# Shaping a minibinder for a SpoOB helical domain protein

Our target is a SpoOB alpha-helical domain-containing protein from Lentibacillus: MDDKDVIELLRHYRHDLMNHLQIVQGYLSMGKTDKVQVKLKAYMEELQEEGKLIHLNVPAFALSILQFNFLHTNFRLTYHIHTENEKLASVDQLLAERCQNVMKEIKKAADEMALYELDVHLYDADSDTLELEVAVSGKLADERSFMQTMENMGHDVTVHYQDEKIKCTVSIPCKRGG

We start from this 72-residue minibinder: MRSILFFGKRNLPSELLKKVYPIVMEIKKLQEKGEDKSEEYQKKLKEVYEILSDEFGDEIITFEKVEKKVEE

Let's walk around the site. The binder's first helix lies between two parts of the target: a helical face carrying D16, N19, H20, I23, K39 and E46, and a stretch from N69 to R76. Its second helix meets the target loop from M113 to L115, and its third reaches target Y27 and K35.

We compare each variant with the running best. Keep in mind that every structure and outcome here comes from a computed prediction of the interface, and nothing is measured.

## 1. L to Q at position 12

We begin in a binder loop, replacing L12, whose backbone hydrogen-bonds to target R76, with glutamine. The variant falls far behind in the prediction, and the model cannot place it reliably on the target. Glutamine offers the same backbone, so the leucine side chain may be what holds this loop in shape.

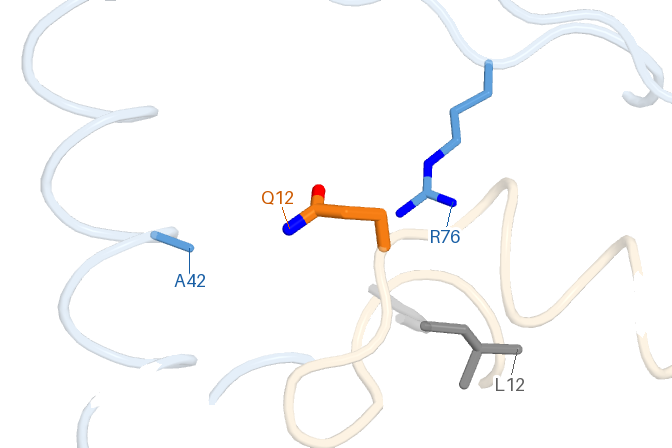
L to Q at position 12, overlaid on the earlier pose near target A42 and R76, with the old side chain gray, the new one orange and target residues blue. Throughout, dashed lines are the polar contacts of just the one model drawn; the description keeps to bonds found in a majority of the models.

## 2. Y to H at position 21

Binder Y21, in the second helix, rests against target A114 and L115. With histidine there, computed binding is about level, so we keep the starting design. The smaller ring still meets L115 and hydrogen-bonds to the target backbone at M113, while binder K29 loses touch with M113. Gains and losses may simply cancel.

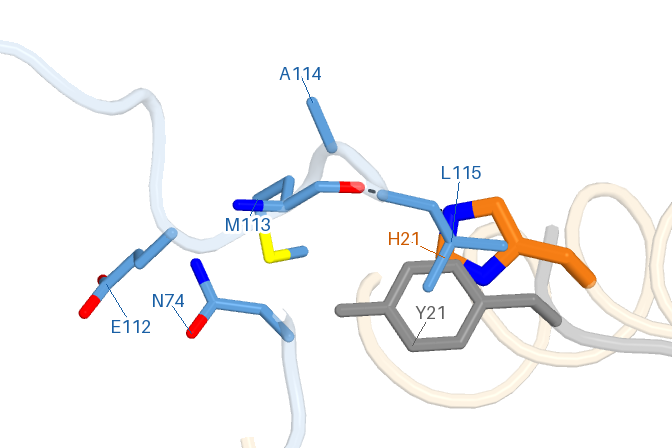
Y to H at position 21, beside target N74 and E112 to L115.

## 3. G to I at position 8, K to H at position 18

Binder G8, in the first helix, only grazes target N19, and K18, in the second, has no lasting partner. With isoleucine and histidine in their places, the variant outperforms in silico and becomes the running best. H18 settles against target L115. I8 makes no stable contact, though nearby binder L5 now reaches target T73, and binder F6 reaches target D16 and N69. Either substitution could be responsible.

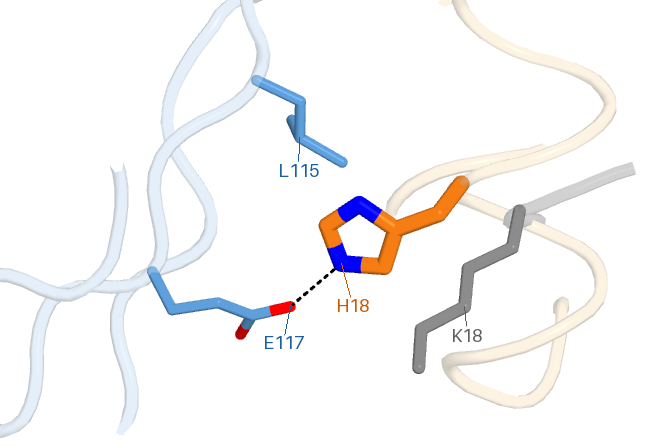
K to H at position 18, with target L115 and E117.

## 4. F to Q at position 7, K to Q at position 9

Two glutamines enter the first helix. They replace F7, which lies against target N19 and I23, and K9, which touches target R76 and hydrogen-bonds to the target backbone at N69, H72 and F75. Computed binding goes down. Q7 only brushes N19, and Q9 makes just a hydrogen bond from its own backbone to R76. Both positions lose contacts, so this variant alone cannot assign the blame.

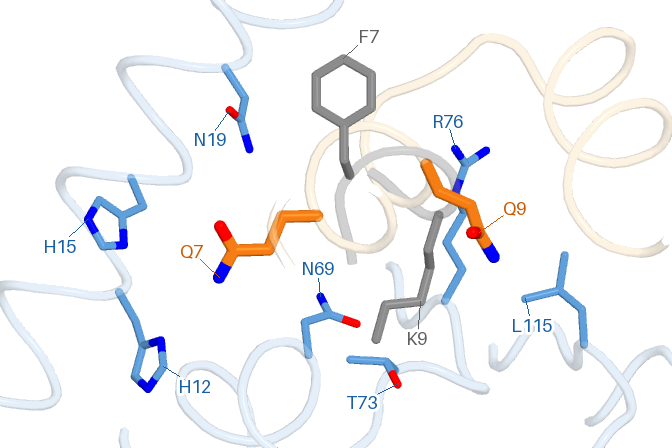
F to Q at position 7 and K to Q at position 9, among target residues including N19, N69 and R76.

## 5. G to W at position 57

Binder G57, in the loop after the third helix, skims target M30. With tryptophan there, the design is far less likely to bind, by the model, and no trustworthy arrangement of the complex emerges. Perhaps the large ring has no room, or the loop needs a bend that glycine makes easily.

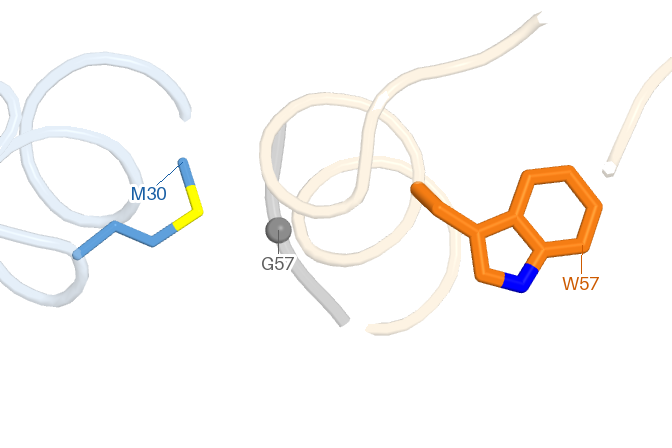
G to W at position 57, overlaid on the earlier pose near target M30.

## 6. K to Q at position 9

Now glutamine alone replaces binder K9, with its hydrogen bonds to the target backbone at N69, H72 and F75. This variant comes out ahead in the prediction, and we carry it forward. Q9 keeps the bonds to N69 and F75, and its backbone bonds to target R76. Binder Y21 also gains a bond to the target backbone at E112.

A neutral amide may sit more comfortably than lysine beside positively charged R76. The result also points to glutamine at position 7 as the liability in variant 4.

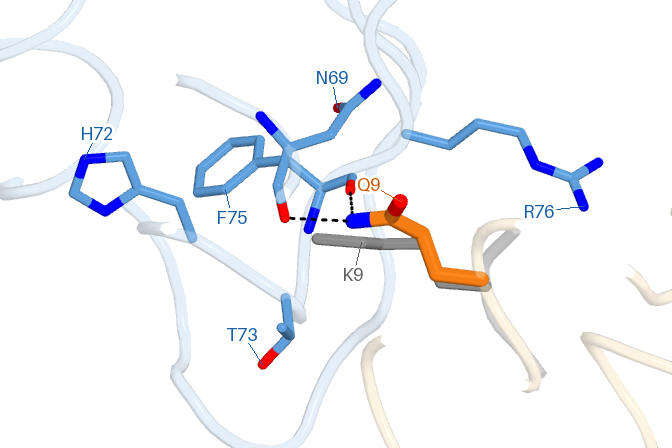
K to Q at position 9, with target N69, H72, T73, F75 and R76.

## 7. N to W at position 11

Binder N11, in the first helix, hydrogen-bonds to target H20 and K39 and touches I23. Tryptophan here finishes about even in silico, and we leave it aside. Its ring spreads over target D16, N19, H20 and I23, while its backbone bonds to K39. But binder F7 loses its hold on N19 and I23, so one ring may just be taking over another's job.

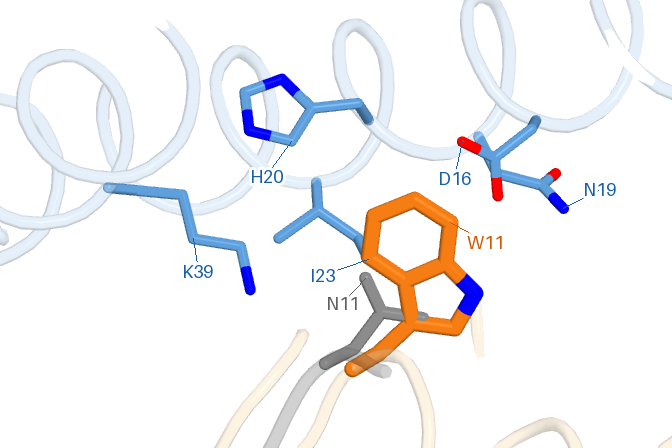
N to W at position 11, with target D16, N19, H20, I23 and K39.

## 8. E to L at position 55

In the third helix, binder E55 hydrogen-bonds to target Y27 and forms a salt bridge with target K35. Swap in leucine, and computed binding hardly moves, so the running best stands. L55 only grazes those partners, while binder S14 and L17 pick up target R76. Either the polar contacts contribute little, or gains elsewhere make up for them.

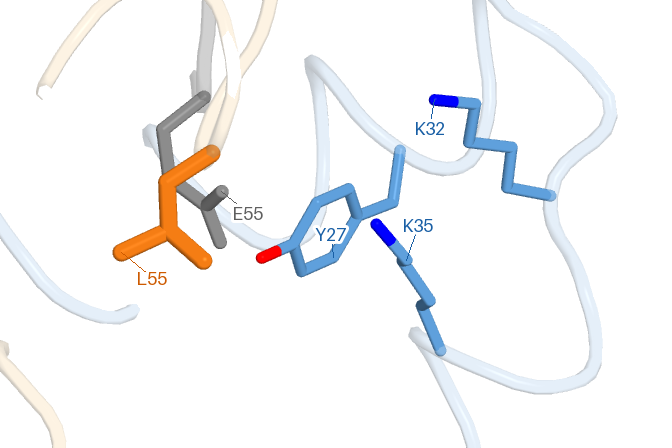
E to L at position 55, with target Y27, K32 and K35.

## 9. Y to M at position 21, K to L at position 28

Both substitutions fall in the binder's second helix. Y21 touches target N74 and M113 to L115 and bonds to the backbone of E112, while K28 has no regular partner. The variant underperforms in silico. M21 retains only L115, and L28 finds nothing to hold. Losing the ring and its hydrogen bond is a plausible cause, though position 28 may contribute.

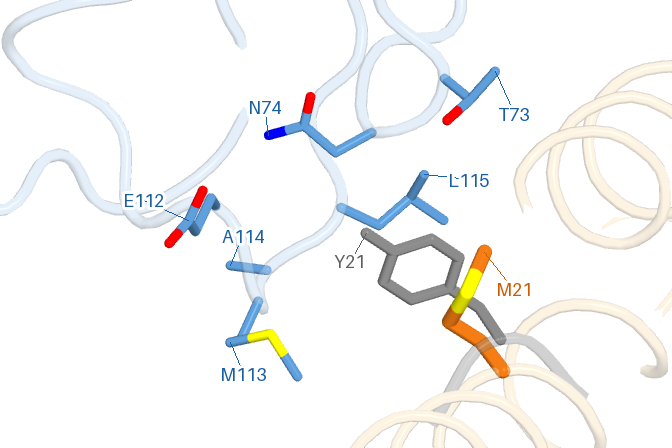
Y to M at position 21, with target T73, N74 and E112 to L115.

## 10. N to R at position 11

Arginine now replaces binder N11, which bonds to target H20 and K39 and leans on I23. Computed binding drops sharply. R11 lies against target N19 and I23 without those hydrogen bonds, and binder F6 loses target N69. Since tryptophan is tolerated, bulk alone is an unlikely reason. More probably, the cost lies in losing the bond to K39 and putting a like charge beside it.

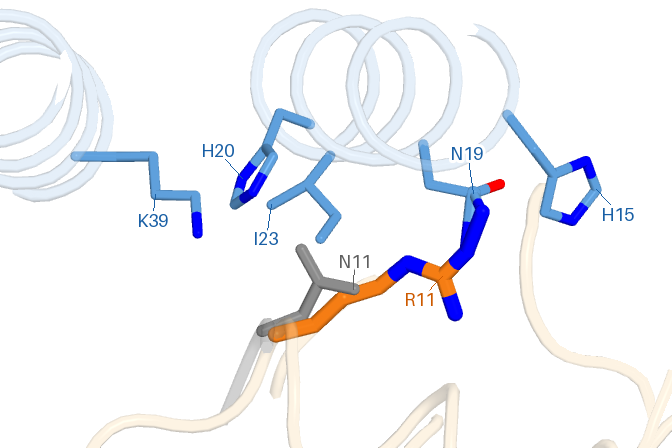
N to R at position 11, with target H15, N19, H20, I23 and K39.

## 11. R to Y at position 2, R to N at position 10

Two arginines in the binder's first helix change together. R2 touches target F70, while R10 forms salt bridges with target D16 and E46 and hydrogen-bonds to H20. The pair comes out behind in the prediction. Y2 moves to target H15 and N19, and N10 makes only glancing contacts. We can suspect the lost salt bridges, but neither substitution is tested alone.

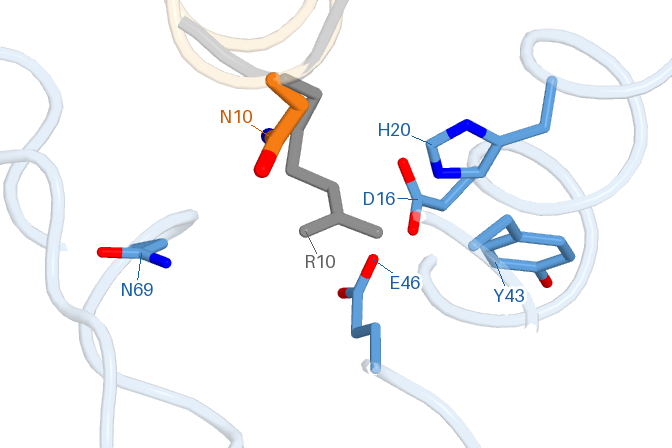
R to N at position 10, with target D16, H20, Y43, E46 and N69.

## 12. F to I at position 56

Binder F56, in the third helix, sits against target I23 and Y27. With isoleucine, the design is about as likely to bind, by the model, and we retain phenylalanine. I56 keeps I23 and gives up Y27, which suggests that a smaller hydrophobic side chain is enough here.

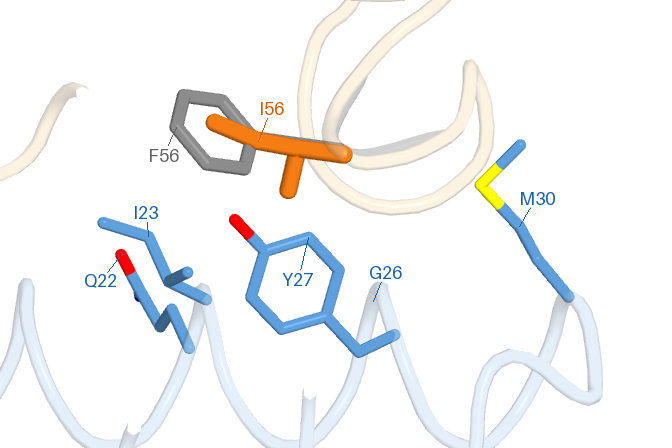
F to I at position 56, with target Q22, I23, G26, Y27 and M30.

## 13. R to K at position 10, K to F at position 28

Lysine replaces binder R10, the partner of target D16, E46 and H20, and phenylalanine replaces binder K28, which stays clear of the target. The variant is less likely to bind, by the model. K10 preserves the salt bridges but loses the bond to H20, and F28 makes no lasting contact. Arginine's broad hydrogen-bonding tip may matter beyond its charge, or position 28 may dislike a hydrophobic residue.

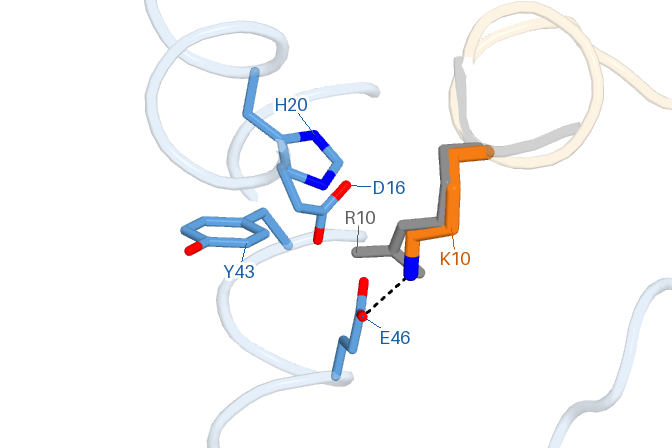
R to K at position 10, with target D16, H20, Y43 and E46.

## 14. F to Y at position 7

This substitution adds a hydroxyl to binder F7, the ring against target N19 and I23. Computed binding goes up, giving us a new running best. Y7 touches the same residues, so the contacts don't explain the gain. Taken with the glutamine result, it suggests that an aromatic ring suits this position.

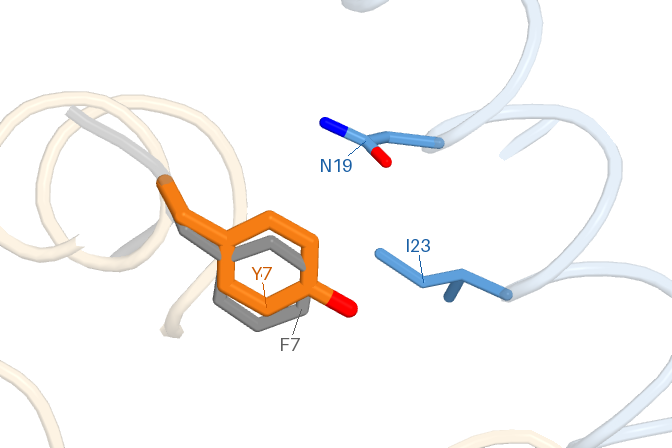
F to Y at position 7, with target N19 and I23.

## 15. F to L at position 6, N to Q at position 11

In the first helix, binder F6 lies against target D16, N69 and F70, while binder N11 touches target I23 and bonds to K39. The variant outperforms in silico, and we keep both substitutions. L6 rests on target F70 and T73. Q11 hydrogen-bonds to both D16 and K39, and binder S14 gains a bond to target E117. The longer amide may span the target's opposite charges better, but we cannot separate its effect from leucine's.

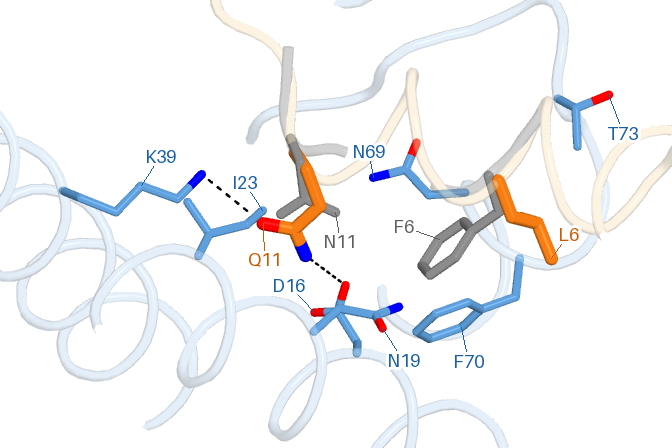
F to L at position 6 and N to Q at position 11, among target residues including D16, K39, F70 and T73.

## 16. Y to W at position 21

Tryptophan replaces binder Y21, which covers target N74 and M113 to L115 and bonds to the backbone of E112. The prediction is essentially a tie, so tyrosine stays. W21 covers much the same surface and bonds to the backbone of M113 instead. As with histidine, a ring that donates a hydrogen bond seems to suffice.

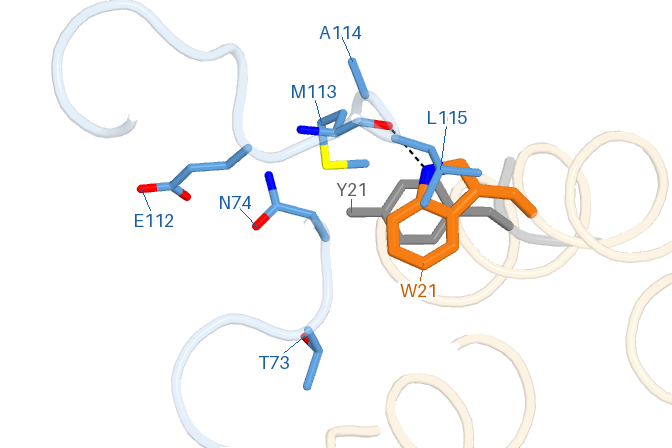
Y to W at position 21, with target T73, N74 and E112 to L115.

## What this target wants

The best design overall is: MRSILLYIQRQLPSELLHKVYPIVMEIKKLQEKGEDKSEEYQKKLKEVYEILSDEFGDEIITFEKVEKKVEE

It carries L6, Y7, I8, Q9, Q11 and H18, and comes out far ahead of the start in the prediction, with a confidently modelled interface.

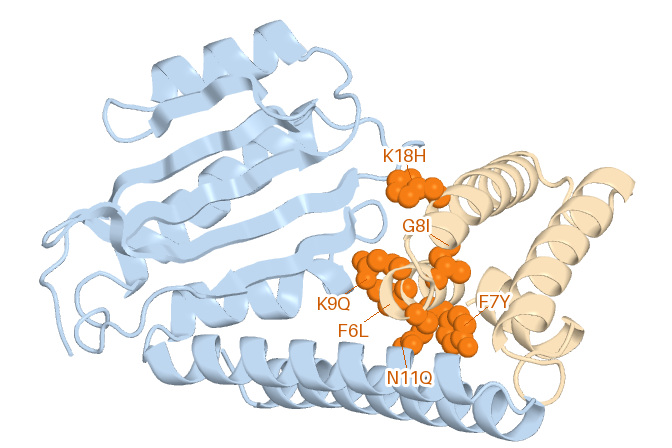
The whole final complex, with the target pale blue, the binder pale orange and the side chains that differ from the start as orange spheres.

The predictions favor an interface carried mainly by the binder's first helix. They prefer an aromatic ring at position 7 against target N19, with tyrosine the best of those tried, and a neutral glutamine at position 9 to bond with the target backbone around N69 and F75. They support keeping arginine at position 10 facing target D16 and E46, although it changes only in paired substitutions. Glutamine at position 11, linking target D16 and K39, is favored together with leucine at position 6.

In the second helix, the model favors a hydrogen-bonding ring at position 21 against the target loop from E112 to L115. Histidine at position 18 joins that patch, and is favored together with isoleucine at position 8. In the third helix, position 55 tolerates leucine and position 56 isoleucine.

As for what to avoid, the predictions argue against glutamine at position 7 and, most strongly, against arginine at position 11, glutamine in place of the loop's L12, and tryptophan in place of G57.